User: The target is a DUF2726 domain-containing protein from Thiomicrorhabdus: MRLSTSYKAKKQLLSGSESQLYQQLKEIGGTDMHVMPKQSLDHLIEPNINQWERNSGWESLQAQIREHVIDFVICDKEWNIICAIAYIDSNKNERVDPVVINSLDSASVPLITLYSHKDYTSDELADFIAHEVQRVL

The starting nanobody, numbered sequentially along its chain, is: QVQLQESGGGLVQPGGSLRLSCAASGSVFFLYTMGWYRQAPGKQRELVAAIGPGSSTNYADSVKGRFTISRDNAKNTVYLQMNSLKPEDTAVYYCTASKVNKPPEYWGQGTQVTVSS

Here is the predicted structure of the unmutated complex.
């Protein structure tokens, strides 16, 4: 069998609705924050155990979260993680994976769920994000 | 940490106008309710105006219709436009920042507004 693999570029990184949400987040935060789309969950959190202990399971636990993608991550100017945003496509009847919910909760990282069928004004979005972040922290 | 610096105070005649500005730095500005308090000599500090992350506003009865609070998140700045100023508006004006539905946590150093003939 001949291995004959090529790849093609995806059309766009963000959908139209995701791009619109990105622009709203940028408007809200101004110069004080970074909006990072499509980040692996393992960029945000790690197992709270000693990686170097024998049979710790650290690598196995980290591998469990590596495949989960967070739609947007908000950081401050110093790159401290402020919150994670899940953007749910309302047409797919999807929910946030319990692995994402439970791991972020255990790490005290606020998780905000937004829906593609809702029209958020920038003011409404700012208020919602601020309330949810302040509720967790 | 949030750091706040007021500007725009001064001496103005009754009926005049001033625009106060407050530059915020340090923390993510959009998470905070921003406000203005004032303190006249011999009196307690009192709320003048506040504006939430979603731009909802709240005003003291004594300034409604004359003062307007606004915020510009791109510039990390909050403003107080003061029109139809009266001698009783004379005070040191303080910019504040607080978490939503909490009393002010951070205070600027204040700027003097004097309304006199």
């Amino acid at each position: 069998m001949r291995l004959s693999t090529s790849y093609k570029a995806k059309k766009q990184l963000l959908s139209g609705s995701e791009s619109q949400l990105y622009q709203q987040l940028k408007e809200i935060g101004g110069t004080d924050m970074h909006v990072m789309p499509k980040q692996s969950l393992d960029h945000l959190i790690e197992p709270n155990i000693n990686q170097w202990e024998r049979n710790s399971g650290w690598e196995s636990l980290q591998a469990q979260i590596r495949e989960h993608v967070i739609d947007f991550v908000i950081c401050d100017k110093e790159w401290n993680i402020i919150c994670a945003i899940a953007y749910i496509d309302s047409n797919k009847n999807e929910r946030v994976d319990p692995v994402v919910i439970n791991s972020l909760d255990s790490a005290s990282v606020p998780l905000i769920t937004l829906y593609s069928h809702k029209d958020y004004t920038s003011d409404e979005l700012a208020d919602f994000i601020a309330h949810e972040v302040q509720r967790v922290l | 940490q949030v750091q706040l610096q007021e500007s725009g105070g001064g001496l103005v005649q009754p009926g005049g106008s001033l625009r106060l500005s407050c530059a915020a730095s340090g923390s993510v500005f959009f998470l905070y309710t921003m406000g203005w308090y004032r303190q006249a000599p011999g009196k307690q500090r009192e709320l003048v105006a506040a504006i939430g992350p979603g731009s909802s506003t709240n005003y003291a009865d004594s300034v409604k219709g004359r003062f307007t609070i606004s915020r510009d998140n791109a510039k990390n700045t909050v403003y107080l436009q003061m029109n139809s100023l009266k001698p009783e508006d004379t005070a040191v004006y303080y910019c504040t920042a607080s978490k939503v539905n909490k009393p002010p946590e951070y205070w600027g150093q204040g700027t003097q507004v004097t309304v006199s003939s």

Advisor: All structures and binding changes here come from a model's assessment of each variant's interface, not from measurement.

User: What does p.Gly54Ser do to the binder?

Advisor: It is predicted to bind much more weakly. Gly54, in CDR2, only grazes the target's Asp123 and Asp127, and the serine variant has no reliable pose. The loop may need glycine's backbone freedom, though the contacts do not show this. The starting design remains the running best.

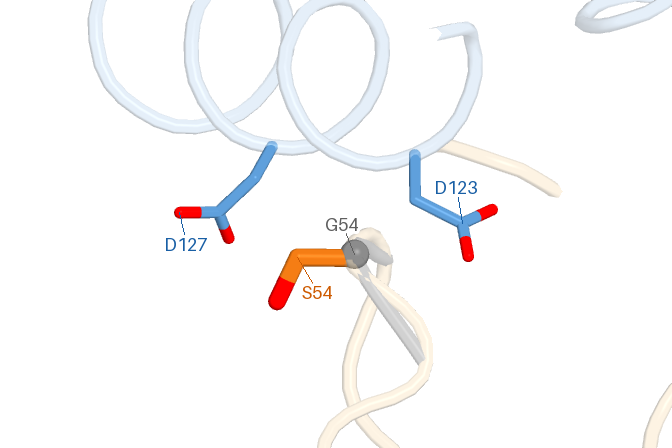
The binder's p.Gly54Ser, laid onto the earlier pose, has its old side chain in gray and its new one in orange, with target Asp123 and Asp127 in blue. Each close-up shows one of several predicted models, with close polar atoms joined by dashes; some don't hold up in repeat predictions, and the text doesn't count them.

User: What about p.Phe29Arg + p.Phe30Asn + p.Val100Leu?

Advisor: Predicted binding is much worse. In CDR1, Phe29 hardly meets the target, but Phe30 rests against its Ile28, Met33 and Ile129, while Val100 in CDR3 contacts target Gln134. The variant cannot be placed confidently. A polar asparagine plausibly suits that hydrophobic patch poorly, but the substitutions are not tested separately.

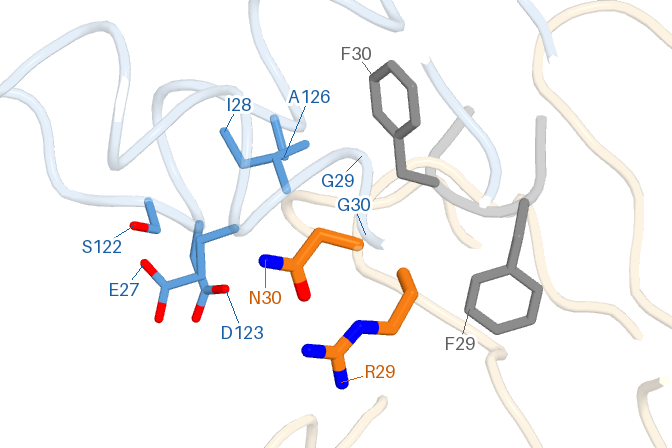
Binder p.Phe30Asn and p.Phe29Arg appear with target Glu27, Ile28, Gly29 and Ala126.

User: And p.Pro53Tyr + p.Gly54Arg + p.Ser55Lys?

Advisor: This variant is predicted to bind worse. In the running best, Pro53 lies against target Ala130, and Gly54 and Ser55 skim the target's nearby aspartates. Positive charges might seem suitable there, but the rewritten CDR2 yields no dependable pose. Removing both proline and glycine may reshape the loop.

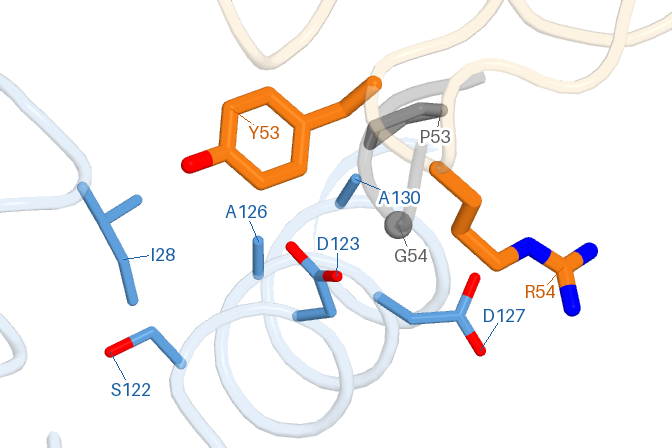
Binder p.Pro53Tyr and p.Gly54Arg are shown with target Asp123, Ala126, Asp127 and Ala130.

User: How does p.Leu31Trp fare?

Advisor: It is predicted to bind far more weakly. Leu31 in CDR1 nestles against target Ala130 and Val133, and its backbone hydrogen-bonds to target Gln134. With tryptophan the pose is uncertain, perhaps because the large ring cannot fit where leucine meets this helix.

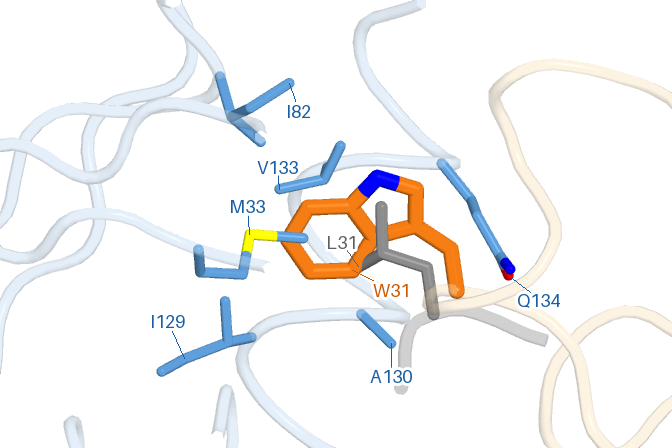
Binder p.Leu31Trp is drawn with target Ala130, Val133 and Gln134.

User: What happens with p.Phe30Val?

Advisor: Weaker binding is predicted, and no trustworthy pose emerges. Valine is hydrophobic but probably too short to replace the ring's contacts with target Ile28, Met33 and Ile129.

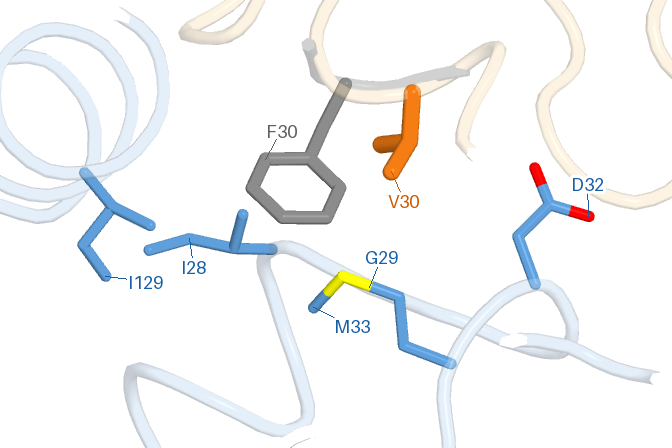
Binder p.Phe30Val appears with target Ile28, Met33 and Ile129.

User: And p.Val28Leu + p.Leu31His?

Advisor: The pair is predicted to bind much worse. Val28 in CDR1 originally sits against target Asp76 and Ile82, and the variant's placement is unresolved. A polar histidine may be a poor match for target Ala130 and Val133, although the longer side chain at binder position 28 could also matter.

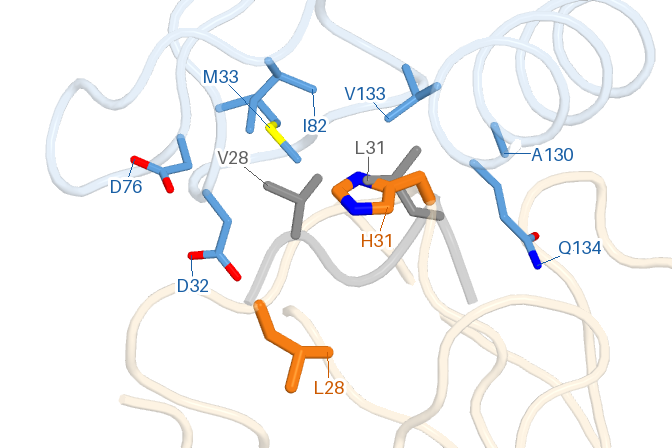
Binder p.Leu31His and p.Val28Leu are shown with target Asp76, Ile82, Ala130 and Val133.

User: What comes of p.Phe30Leu + p.Gly54Thr?

Advisor: It is predicted to bind much more weakly, with no pose firm enough to read. Leucine lacks the ring that meets the target's hydrophobic patch, and threonine restricts the CDR2 backbone. Earlier single substitutions at both positions are unfavorable, so either could contribute.

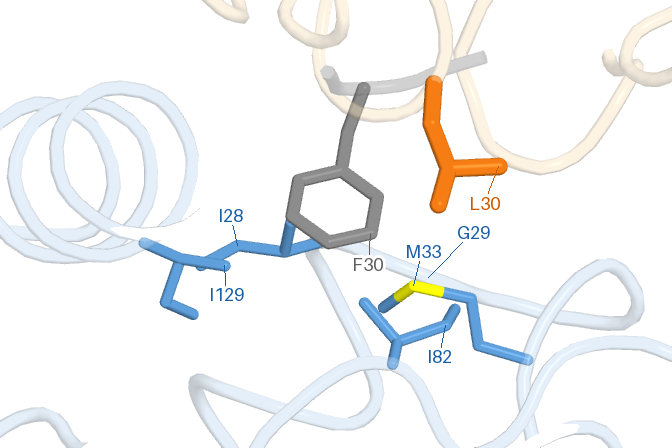
Binder p.Phe30Leu is drawn with target Ile28, Met33, Ile82 and Ile129.

User: How about p.Gly26Arg + p.Leu31Tyr + p.Val100Gln?

Advisor: Predicted binding is far worse, so the starting design is still the running best. Gly26 in CDR1 has no stable contact, whereas Leu31 and Val100 both hydrogen-bond through their backbones to target Gln134. The new contacts cannot be assigned, but larger, more polar side chains may disturb the fit along that helix.

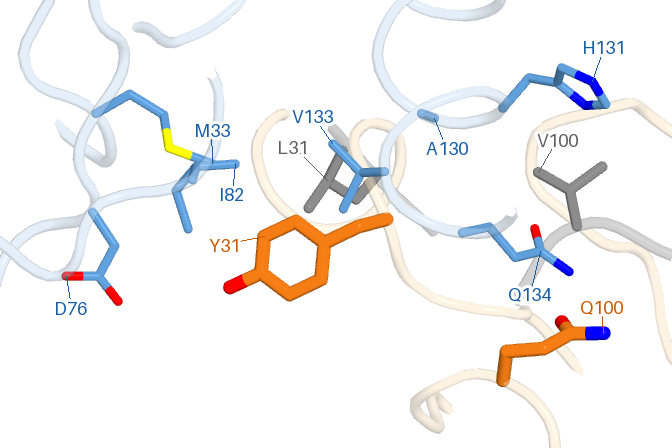
Binder p.Leu31Tyr and p.Val100Gln appear with target Ala130, His131, Val133 and Gln134.

User: What does p.Ser55Asn do?

Advisor: It is predicted to bind more tightly and becomes the running best. Ser55 in CDR2 only brushes target Asp123, whereas Asn55 hydrogen-bonds to it. The longer side chain probably brings a hydrogen-bond donor within reach of the carboxylate.

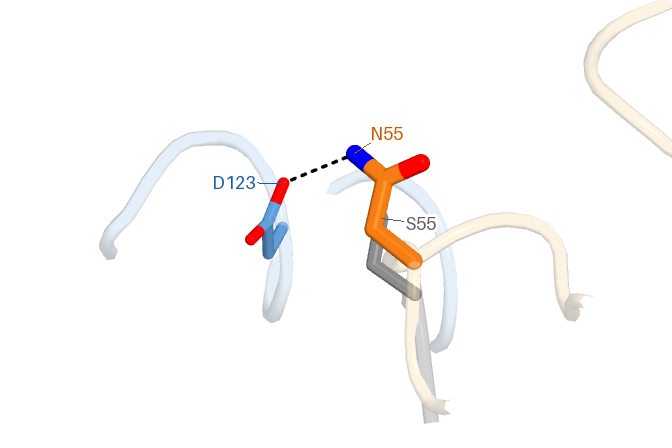
Binder p.Ser55Asn is shown with target Asp123.

User: And p.Ser27Arg + p.Gly54Gln + p.Asn55Thr?

Advisor: This is predicted to bind much worse than the running best. There, Ser27 in CDR1 has no lasting contact, Gly54's backbone hydrogen-bonds to target Asp127, and Asn55 bonds to target Asp123. The variant has no reliable pose, so disruption of those CDR2 bonds is only an inference.

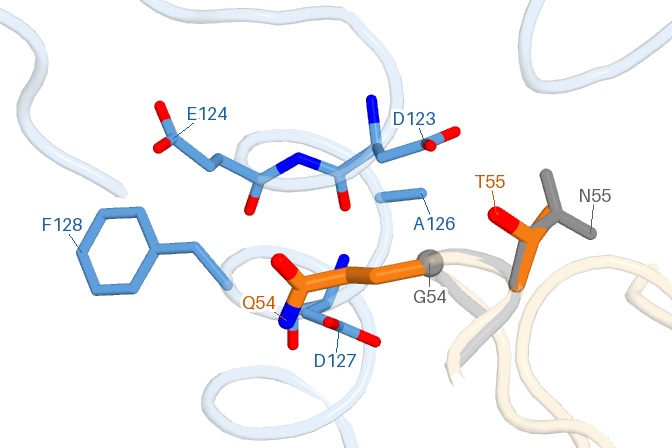
Binder p.Gly54Gln and p.Asn55Thr are laid onto the earlier pose, with target Asp123 and Asp127.

User: What about p.Gly26Trp + p.Ser27His?

Advisor: The variant is predicted to bind more weakly. Neither original residue steadily touches the target, and Trp26 does not either. His27 gains contact with target Asp76, but the binder's Phe30 loses target Ile129. A gain at the edge of CDR1 may thus come at the expense of hydrophobic packing.

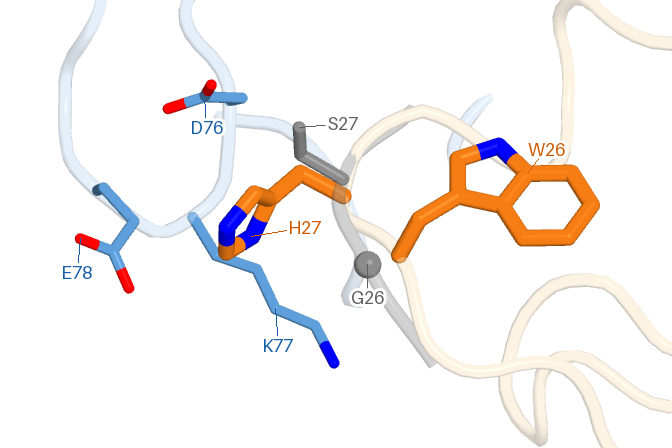
Binder p.Ser27His and p.Gly26Trp appear with target Asp76, Lys77 and Glu78.

User: How does p.Gly26Gln + p.Leu31Ile compare?

Advisor: Much weaker binding is predicted. Binder position 26 still makes no stable contact. Leu31 in the running best touches target Ile129 and Ala130, while Ile31 keeps Ala130 and the backbone bond to target Gln134 but loses Ile129. Branching nearer the backbone may fit less well, though this modest change hardly explains so large a drop.

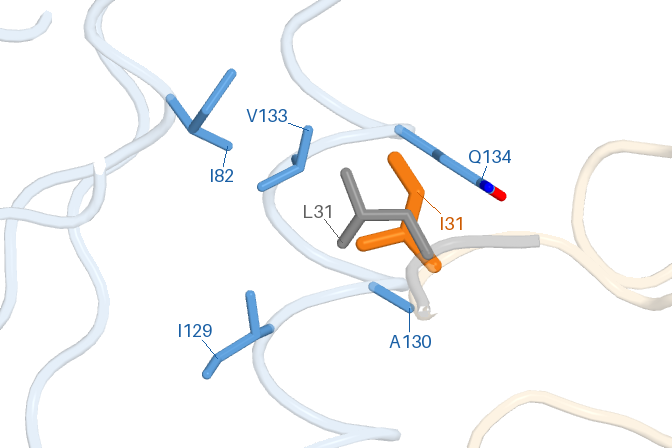
Binder p.Leu31Ile is drawn with target Ile129, Ala130 and Gln134.

User: And p.Pro53Lys + p.Lys99Leu?

Advisor: It is predicted to bind far worse. In the running best, Pro53 rests on target Ala126 and Ala130, and Lys99 in CDR3 lies against target Gln134. The variant cannot be positioned with confidence. Compact proline may suit those alanines better than a long, charged lysine, but its effect is not isolated.

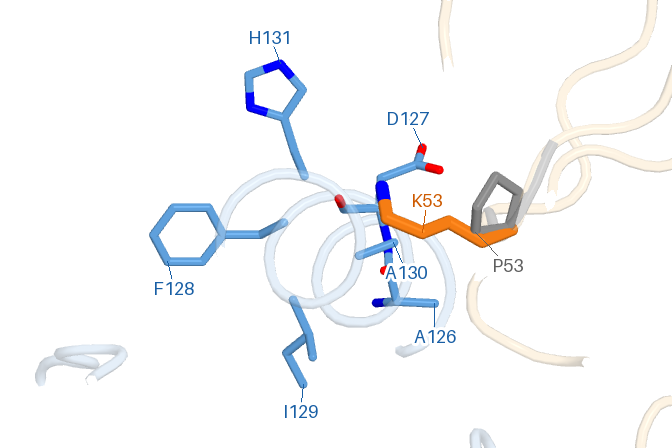
Binder p.Pro53Lys is laid onto the earlier pose, with target Ala126, Asp127 and Ala130.

User: What happens with p.Phe30Trp + p.Asn55Arg?

Advisor: This variant is predicted to bind better, and both substitutions carry forward. Trp30 keeps phenylalanine's contacts with target Ile28, Gly29, Met33 and Ile129, and also reaches target Ile74 and Ile82. Arg55 replaces the hydrogen bond to target Asp123 with a salt bridge. Fuller coverage of the hydrophobic patch and charge pairing are both plausible contributors, though their shares are unknown.

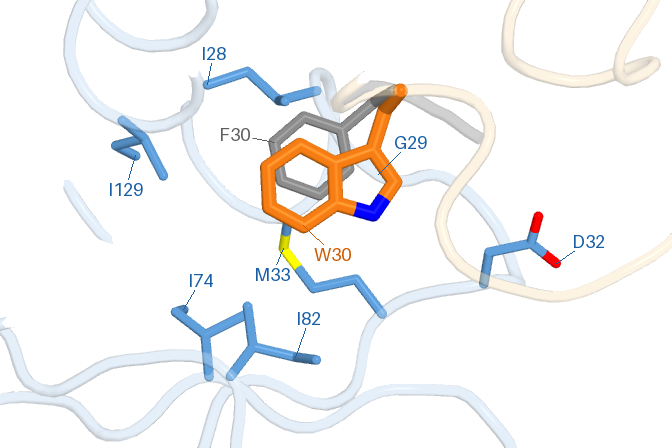
Binder p.Phe30Trp is shown with target Ile28, Met33, Ile74, Ile82 and Ile129.

User: How about p.Ser27Asn + p.Lys99Tyr + p.Val100Ile?

Advisor: Tighter binding is predicted, making this the running best. Ser27 by now touches target Asp76, and Asn27 adds hydrogen bonds to it and to the backbone of target Lys77. Tyr99 retains lysine's contact with target Gln134 and extends to Leu137. Ile100 keeps valine's contact with target His131 and its backbone bond to Gln134, adding packing against Ala130 and Gln134.

Elsewhere, the backbones of binder Gly26 and Val28 gain bonds to target Lys77 and Asp32, respectively, although Val28 leaves target Ile82. The benefit may come from CDR1's polar network, CDR3's broader packing, or both.

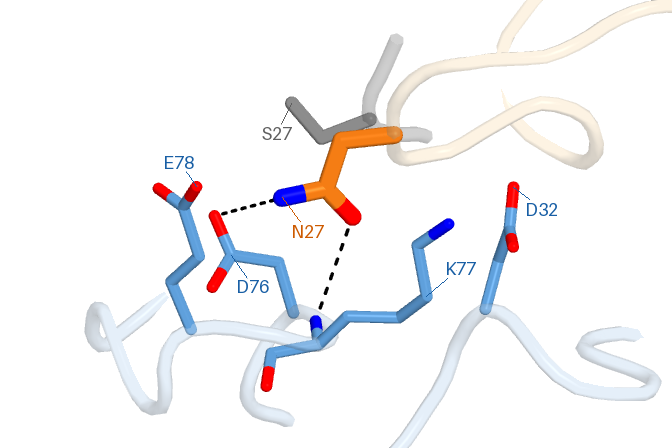
Binder p.Ser27Asn appears with target Asp32, Asp76 and Lys77.

User: What does p.Ser56Thr + p.Asn101Asp do?

Advisor: It is predicted to bind more tightly, and both substitutions join the running best. Neither position 56 in CDR2 nor 101 in CDR3 holds a steady target contact, before or after. Binder Val28 picks up contact with target Asp76, but the contacts offer no direct explanation.

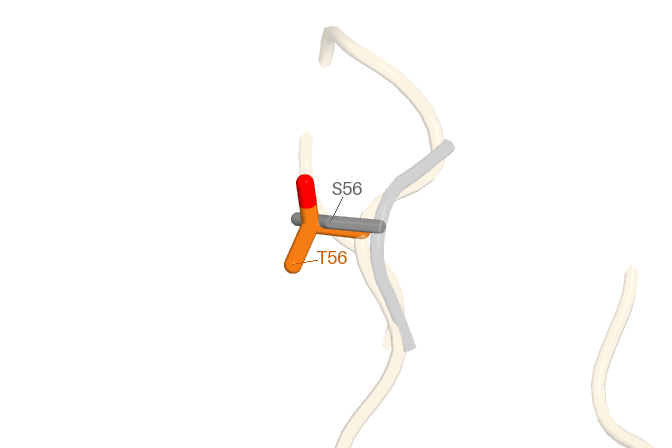
Binder p.Ser56Thr is shown with no target residue near enough to draw.

User: And p.Asn27Ser + p.Trp30Phe + p.Lys102Arg?

Advisor: This combination is predicted to bind worse. Ser27 gives up the hydrogen bonds to target Asp76 and Lys77, and the backbone bonds from binder Gly26 and Val28 disappear. Phe30 gains target Ala126 but loses Gly29, Asp32, Ile74 and Ile82. Arg102 in CDR3 merely grazes target Gln134 and Leu137, where lysine has no stable contact. The CDR1 reversions are the likelier cause.

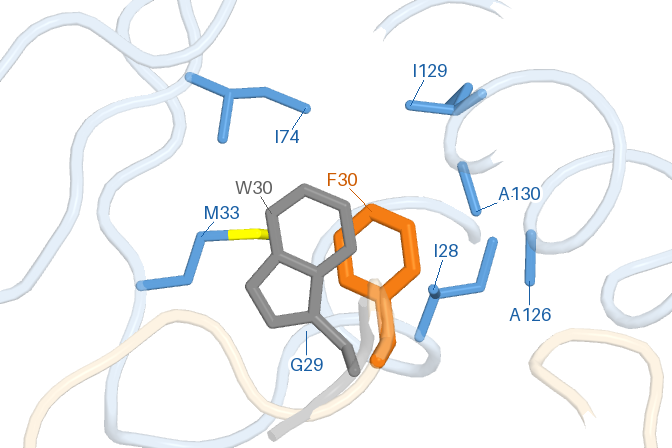
Binder p.Trp30Phe is drawn with target Ile28, Met33, Ile74 and Ile129.

User: What about p.Asn27Glu + p.Arg55Lys + p.Tyr99Glu?

Advisor: It is predicted to bind more weakly, so the running best stands. Glu27 loses asparagine's contacts, possibly through repulsion from target Asp76, and the backbone bonds from binder Gly26 and Val28 go too. Glu99 still touches target Gln134 but no longer Leu137. Lys55 preserves the salt bridge to target Asp123, which makes it a less likely cause.

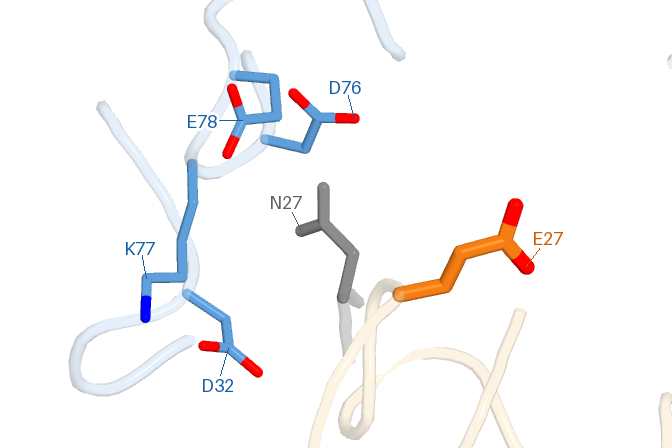
Binder p.Asn27Glu appears with target Asp32, Asp76, Lys77 and Glu78.

User: Which design is best overall, and what does this target want from a binder?

Advisor: The best carries p.Ser27Asn + p.Phe30Trp + p.Ser55Arg + p.Ser56Thr + p.Lys99Tyr + p.Val100Ile + p.Asn101Asp. It is predicted to bind much more tightly than the start, with a confidently modelled interface.

Its sequence is: QVQLQESGGGLVQPGGSLRLSCAASGNVFWLYTMGWYRQAPGKQRELVAAIGPGRTTNYADSVKGRFTISRDNAKNTVYLQMNSLKPEDTAVYYCTASYIDKPPEYWGQGTQVTVSS

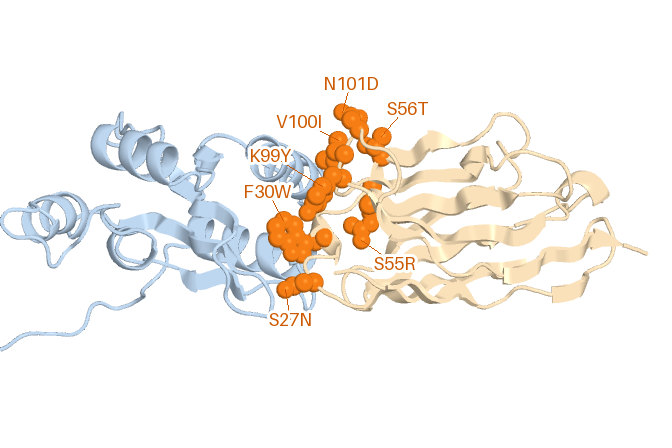
The whole complex shows the target in pale blue and the binder in pale orange, with side chains that differ from the start as orange spheres.

The predictions favor an interface centered on CDR1. Binder position 30 suits a large aromatic, with tryptophan covering the target's Ile28, Met33, Ile74, Ile82 and Ile129. Beside it, Leu31 fits against the target helix at Ala130 and Val133. A neutral amide at binder position 27 bonds to target Asp76 and Lys77, while the CDR1 backbone and the binder's framework Asn76 engage target Asp32.

In CDR2, they favor keeping Pro53 and Gly54, with a hydrogen-bond donor or positive side chain at 55 long enough to reach target Asp123. In CDR3, an aromatic at 99 and a branched hydrophobic residue at 100 cover the surface around target Gln134. Many of these preferences rest on combined substitutions, and the roles of binder Thr56 and Asp101 remain unexplained.

The predictions argue against shrinking binder residue 30 or replacing Leu31 or Gly54 and, less directly, against removing Pro53, adding a side chain at 26, or placing glutamate at 27 or 99.